# Minibinder mutations against the NicS C-terminal domain

A histidine stands among the leucines, isoleucine and methionine of one target helix, offering hydrogen bonds on a largely hydrophobic surface. It belongs to the HTH-type transcriptional repressor NicS C-terminal domain-containing protein from Enterobacteriaceae, which a 68-residue minibinder meets with two helices.

Target sequence: MHYAKSQRLLEINHAHLQLMESLLDEGKKYNIFKPDIDPLQVNINIAALGGYYLINQHTLGLVYHISMISPQALEARRKVIKETILSWLLVDPSSTAHE

Starting binder: MTLRQEIHKSLDDLREAAFDLVDDSGYPDKAEAKQNVSIIIDILRHAKDYMLDLVDPPRNAANGGKPD

Predicted complex (target, then binder):
């Protein structure tokens, strides 16, 4: 590979951040998303909430006596992560309570 | 082409890049590592699909739209 492997990941991440910026800007036009949200922090926060859960799935499974990655557990985790992130991003987070 | 399609492709590209890193690594359980990559990508997609639905809702009920 004539690139360093970090170059490939840099390019993919850079493109993804531009897409996230476009998404946040679009929601900003319609007063859906707050105007000062950093797209990098959105990606980091989602990855952190998911990553901690997965990196620690075996320890947490022992502590709480449940499977952390059953389909039901993953659905619950995805929902909590989504709600946490959207509560932060939305201009009016109470509007998602009707959904 | 659409923002939704580009975000999905970008997440697919990230999964593939992460799989390549797992394959090239010394990680002892590569199958578990790839499963974790797939789960993280699905978590990212789920949250981002909701954001996309708020600004550019799908033409029909995505994900089958079926009540149980």
């Amino acid at each position: 590979m004539h690139y360093a492997k970090s170059q490939r990941l840099l390019e993919i991440n850079h493109a993804h951040l531009q897409l996230m910026e476009s998404l946040l800007d679009e929601g900003k036009k319609y007063n859906i998303f707050k105007p000062d949200i950093d797209p990098l922090q959105v990606n980091i926060n989602i990855a952190a909430l998911g990553g901690y859960y997965l990196i620690n799935q075996h320890t947490l499974g022992l502590v709480y006596h449940i499977s952390m990655i059953s389909p039901q557990a993953l659905e619950a985790r995805r929902k909590v992560i989504k709600e946490t992130i959207l509560s932060w991003l939305l201009v009016d987070p109470s509007s998602t309570a009707h959904e | 082409m659409t923002l939704r399609q580009e975000i999905h492709k970008s997440l697919d590209d990230l999964r593939e890049a992460a799989f390549d890193l797992v394959d090239d690594s010394g990680y002892p359980d590569k199958a578990e590592a790839k499963q974790n990559v797939s789960i993280i990508i699905d978590i990212l997609r789920h949250a981002k699909d909701y954001m996309l639905d708020l600004v550019d809702p799908p033409r029909n009920a995505a994900n089958g739209g079926k009540p149980d």

All structures and binding effects described here come from computational prediction, not from experiment. Each design mutates the baseline, the best binder so far, and only improvements carry forward.

## Glu17, Phe51 and Met55

Glutamate in place of Ala17, phenylalanine in place of Met51 and methionine in place of Val55 are together predicted to diminish binding. On the first helix, Glu17 gains a salt bridge to target Arg8. On the second, Phe51 trades target Met20 for Ile46, Ile85 and Leu86, while Met55 leaves target Phe33 for other neighbors. The added bulk may fit poorly, though no mutation can be blamed individually.

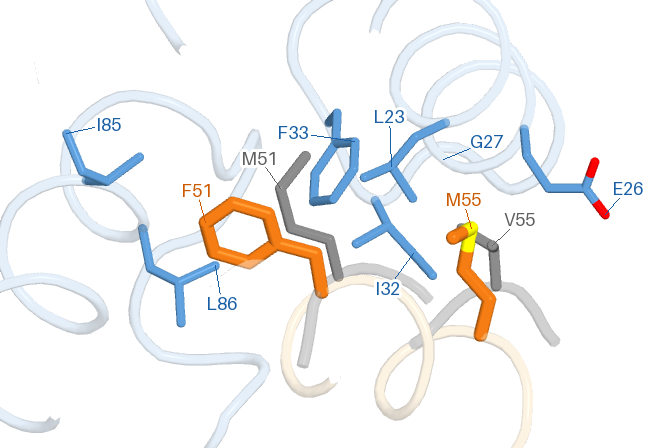
Phe51 and Met55 near target Leu23 and Phe33, with old side chains gray, new ones orange and target residues blue. Throughout, dashed lines are the polar contacts of just the one model drawn; the description keeps to bonds found in a majority of the models.

## Arg36, Arg43 and Tyr46

Arginine in place of both Asn36 and Ile43, with tyrosine in place of His46, leaves predicted binding about the same. Position 36 loses its hydrogen bond to target Gln57, and position 46 loses target Lys82. Arg43 reaches target Gly50 and Leu54 but brings positive charge near Arg78, so gains and losses may cancel.

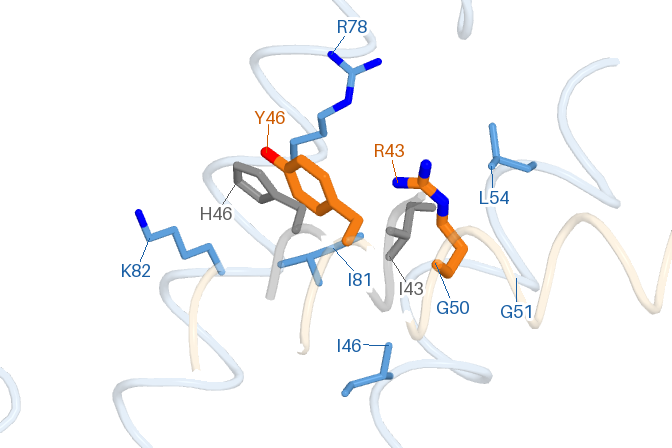
Arg43 and Tyr46 with target Leu54, Arg78 and Lys82.

## Val40

Valine in place of Ile40 is level with the baseline by the score. Isoleucine rests against target Gly50 and Leu54, whereas the shorter valine only grazes Leu54, suggesting that the original packing contributes little.

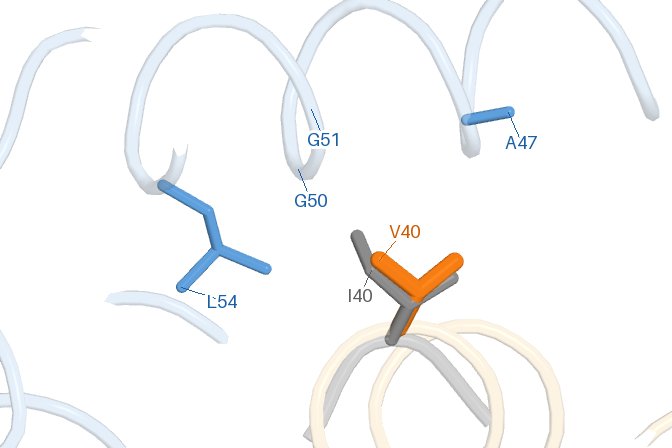
Val40 with target Gly50 and Leu54.

## Leu48, Trp51 and Phe54

With leucine in place of Lys48, tryptophan in place of Met51 and phenylalanine in place of Leu54, the design is far less likely to bind, by the model. In the baseline, Lys48 hydrogen-bonds to target His16 and Asn43, Met51 sits in a hydrophobic pocket, and binder Leu54 meets target Ile32. The variant cannot be placed reliably, so crowding by the rings is only a guess.

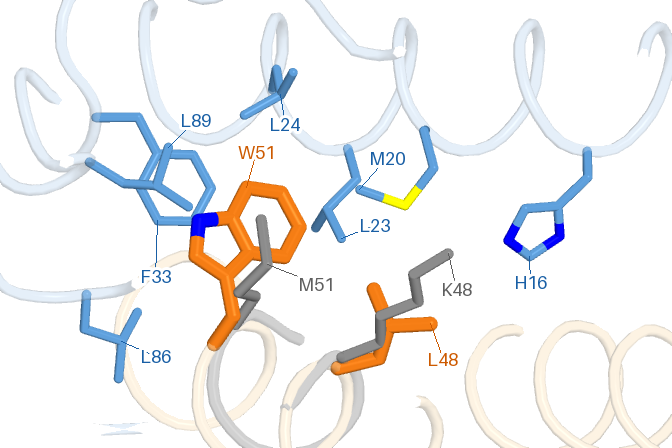
Trp51 and Leu48, overlaid on the baseline pose, with target His16, Met20 and Phe33.

## Ile50

Predicted binding hardly moves with isoleucine in place of Tyr50. Both side chains lie against target Lys82 and Leu86, so those contacts do not require an aromatic ring.

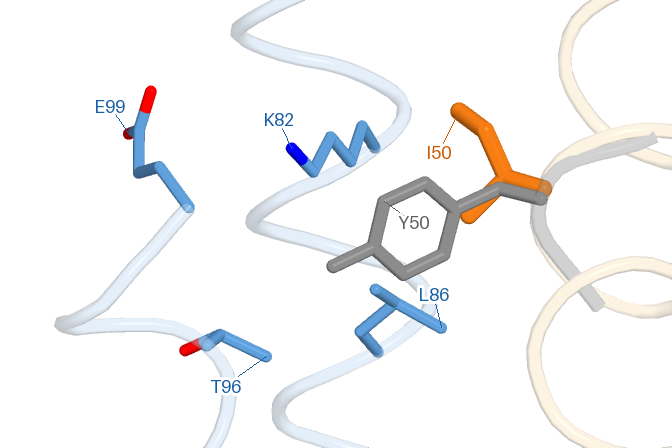
Ile50 with target Lys82 and Leu86.

## Ala50

Alanine in place of Tyr50 is predicted to boost binding and enters the baseline. It keeps target Lys82 and gives up Leu86, while binder Met51 gains target Leu24. Since isoleucine brings no benefit, a much smaller side chain may be what lets the second helix settle.

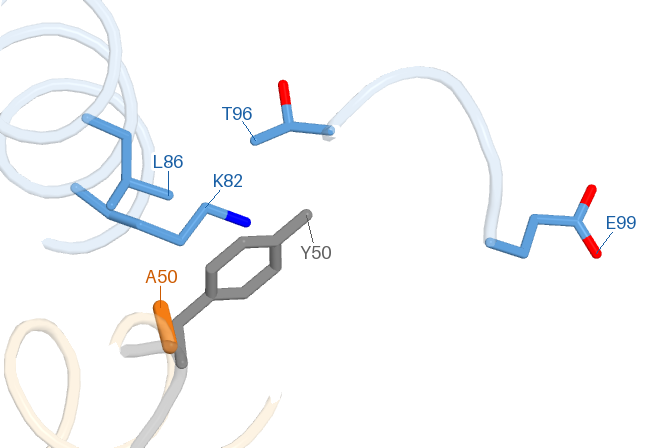
Ala50 with target Lys82 and Leu86.

## Gln6

With glutamine in place of Glu6, the design is about as likely to bind, by the model. Either residue leans on target Leu19, a contact that needs no charge.

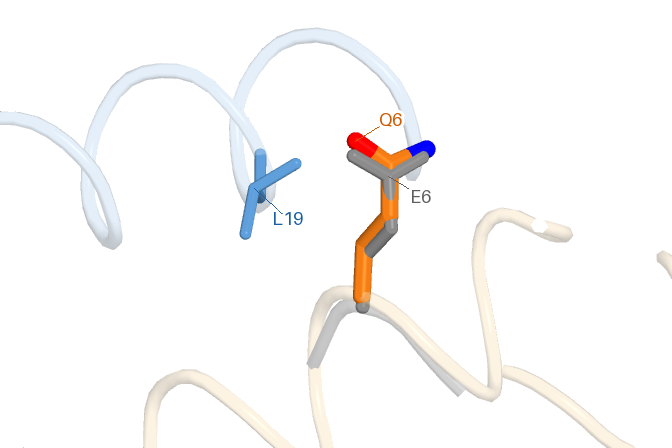
Gln6 beside target Leu19.

## Tyr35

Tyrosine in place of Gln35 makes little difference to the score. Like glutamine, it merely brushes target Ile69 from the edge of the interface, leaving the ring little to cover.

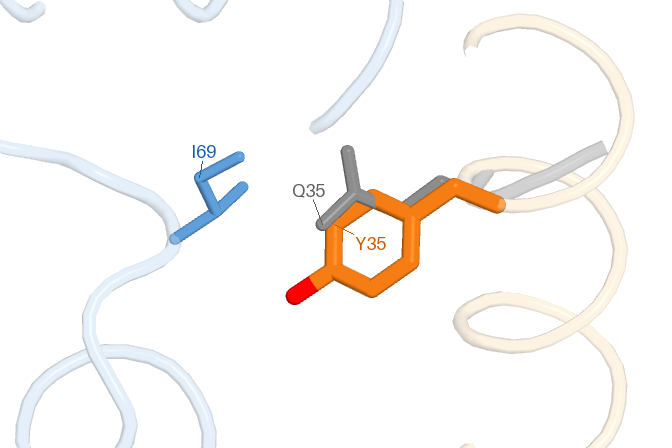
Tyr35 beside target Ile69.

## Ile36

Isoleucine in place of Asn36 is predicted to be roughly neutral for binding. Contact with target Leu54 remains, but a hydrocarbon side chain cannot keep the hydrogen bond to Gln57, which appears dispensable.

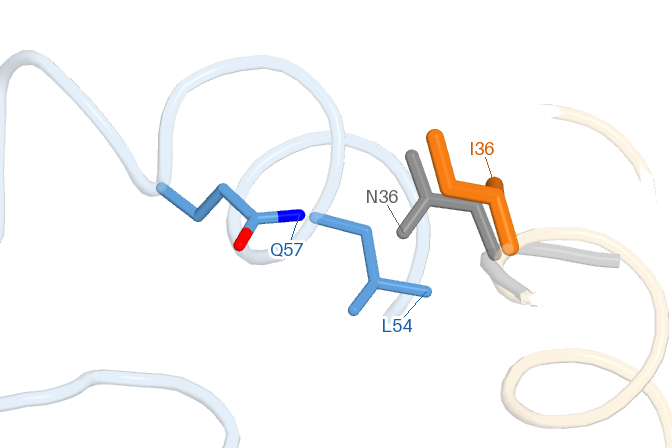
Ile36 with target Leu54 and Gln57.

## Thr10

The score holds steady with threonine in place of Ser10. Both carry a hydroxyl and hydrogen-bond to target His16. Threonine also touches target Leu19, to no evident advantage.

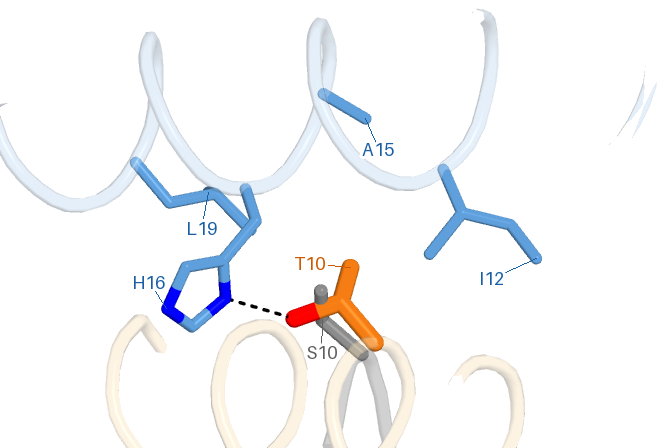
Thr10 with target His16 and Leu19.

## Met14

Methionine in place of Leu14 is superior by the score and is kept. Leucine contacts only target Ile12, whereas methionine extends to Asn13 and His16 as well. Its longer, flexible chain probably follows the target helix more closely. Farther along the first helix, binder Asp20 and Leu21 gain contact with target Lys5.

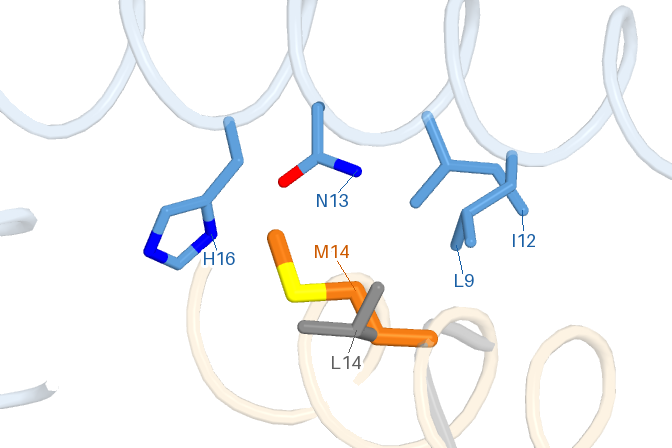
Met14 with target Ile12, Asn13 and His16.

## Gly24

Glycine in place of Asp24 scarcely alters predicted binding. The salt bridge to target Lys5 disappears, and glycine makes no lasting contact. Exposed charge pairs often contribute little because water competes for them, which may apply here.

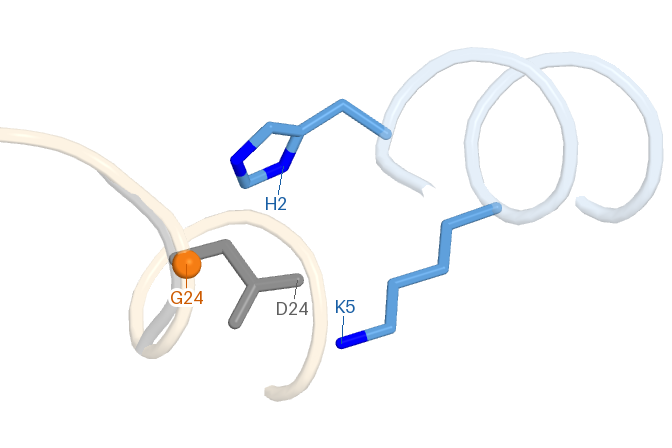
Gly24 with target His2 and Lys5.

## Phe40

Phenylalanine in place of Ile40 makes the design more likely to bind, by the model, and joins the baseline. Isoleucine at this stage touches only target Gly50, while the ring covers Ala47, Gly50, Gly51 and Leu54. Alanine and glycines leave a shallow hollow on a helix. A broad ring plausibly fills space that neither isoleucine nor valine can.

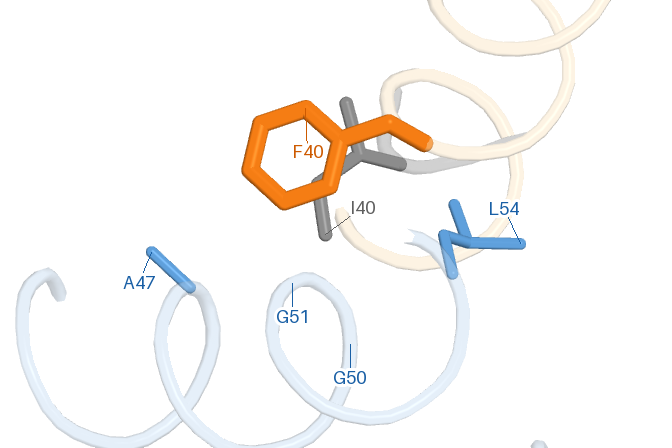
Phe40 with target Ala47, Gly50, Gly51 and Leu54.

## Phe46, Ser50 and Leu55

Phenylalanine in place of His46, serine in place of Ala50 and leucine in place of Val55 together score about even with the baseline. Phe46 adds target Lys82 to its Arg78 contact, and Ser50, still small, stays against Lys82. Leu55 exchanges target Phe33 for Leu23, so packing seems mainly to be redistributed.

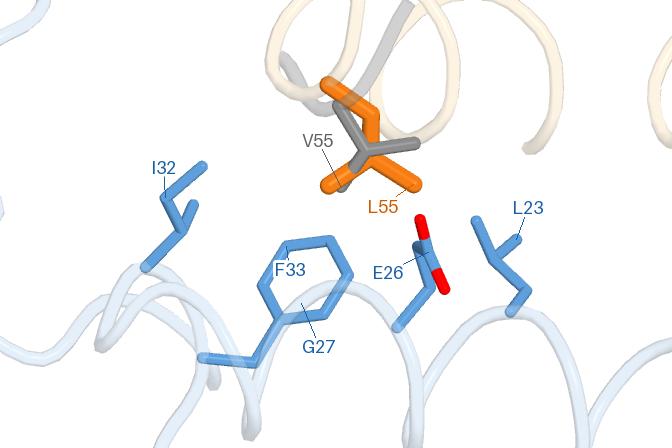
Leu55 with target Leu23, Glu26 and Phe33.

## Met44, Ala48 and Asn68

Methionine in place of Leu44, alanine in place of Lys48 and asparagine in place of Asp68 have little net effect on predicted binding. Met44 loses leucine's close fit to target Ile46 and Ala47. Ala48 retains target Met20 but drops the hydrogen bonds to His16 and Asn43, which thus seem inessential. Position 68, in a loop, has no stable partner either way.

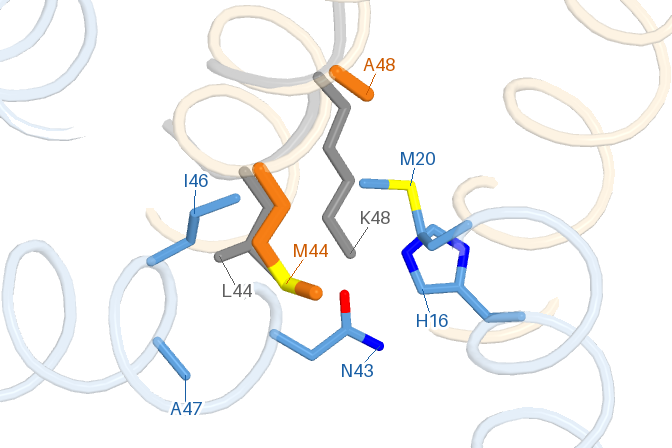
Ala48 and Met44 with target His16, Met20, Asn43 and Ile46.

## Thr10 alongside Met14 and Phe40

On the updated baseline, threonine in place of Ser10 again leaves the score essentially unchanged. The hydrogen bond and packing with target His16 persist, so the two residues look interchangeable.

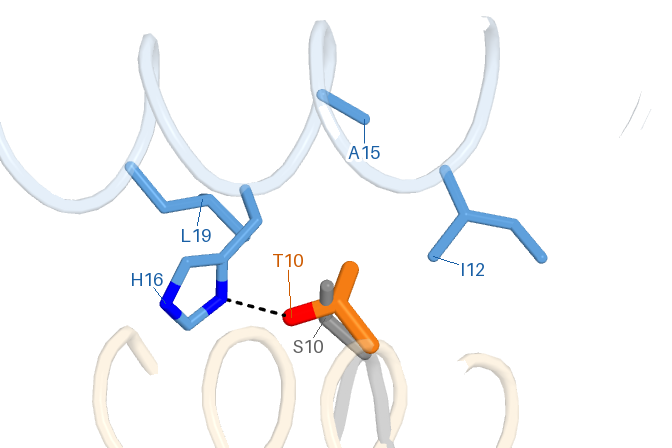
Thr10 with target Ile12 and His16.

## Gln6 alongside Met14 and Phe40

Glutamine in place of Glu6 is neither superior nor inferior by the score in this setting. Target Leu19 remains its only partner, and removing the charge breaks no salt bridge to the target.

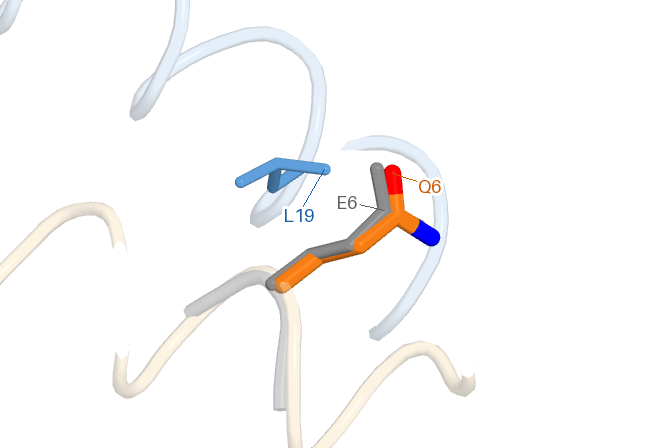
Gln6 next to target Leu19.

## Ile51

Isoleucine in place of Met51 is predicted to bind about equally well. The shorter, branched chain keeps target Leu23, Phe33 and Leu89 while losing Met20, Leu24 and Val42. Partly filling this pocket apparently suffices.

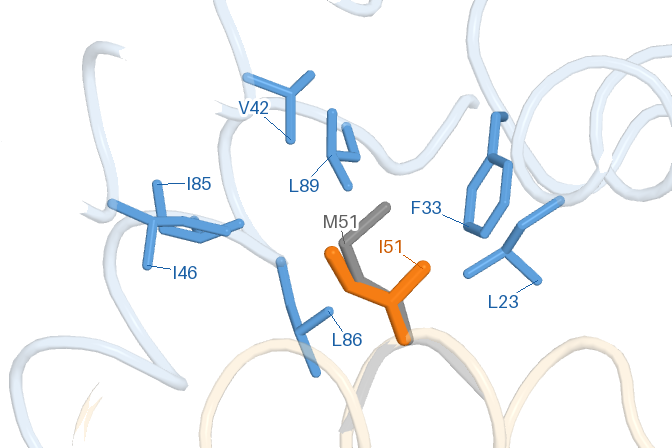
Ile51 with target Leu23, Phe33 and Leu89.

## Ser18, Ala48 and Val58

Serine in place of Ala18, alanine in place of Lys48 and valine in place of Pro58 are jointly predicted to boost binding, and all are kept. Ser18 skims target Leu9 where alanine had no regular contact, and Ala48 again keeps only target Met20.

Unlike proline, Val58 nestles against target Tyr30 and Ile32, and neighboring binder Arg59 gains target Glu26. Replacing proline may steady the end of the second helix while adding hydrophobic contact, but no design isolates that effect.

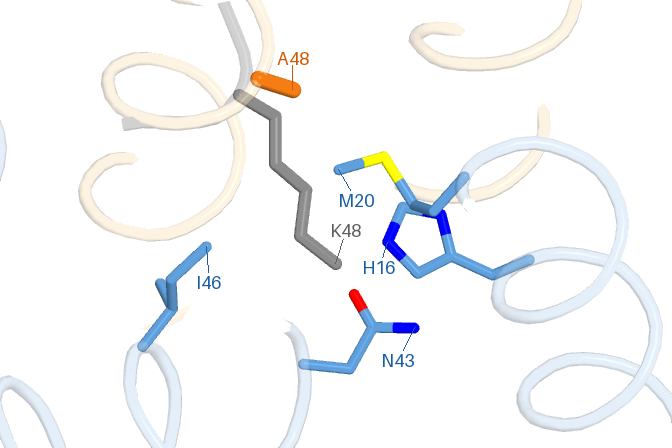
Ala48 with target His16, Met20, Asn43 and Ile46.

## Met14, Ser18, Phe40, Ala48, Ala50 and Val58 combined

This last design is the best overall, and far superior to the start by the score. Its interface is predicted with confidence.

Final binder: MTLRQEIHKSLDDMREASFDLVDDSGYPDKAEAKQNVSIFIDILRHAADAMLDLVDPVRNAANGGKPD

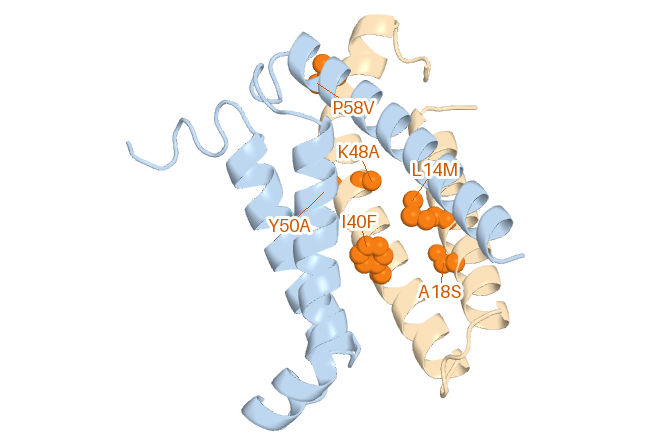
The final complex, with the target pale blue, the binder pale orange and side chains that differ from the start as orange spheres.

## What this target wants from a binder

The predictions favor hydrophobic side chains sized to the local surface. The clearest preferences, each tested alone, are flexible methionine at binder position 14 beside target His16, phenylalanine at 40 over target Gly50 and Gly51, and small alanine at 50 against target Lys82.

Position 51 accepts methionine or isoleucine in the pocket formed by target Leu23, Phe33 and Leu89. Either serine or threonine at 10 maintains the hydrogen bond to target His16. Valine at 58 extends the interface to target Tyr30 and Ile32, though its support comes only in combination with Ser18 and Ala48.

The polar contacts made by positions 24, 36 and 48 appear optional in the model. The main thing to avoid is aromatic bulk at 51 alongside larger residues at 54 or 55. Both such designs are predicted to diminish binding, although neither separates the responsible mutation from its companions.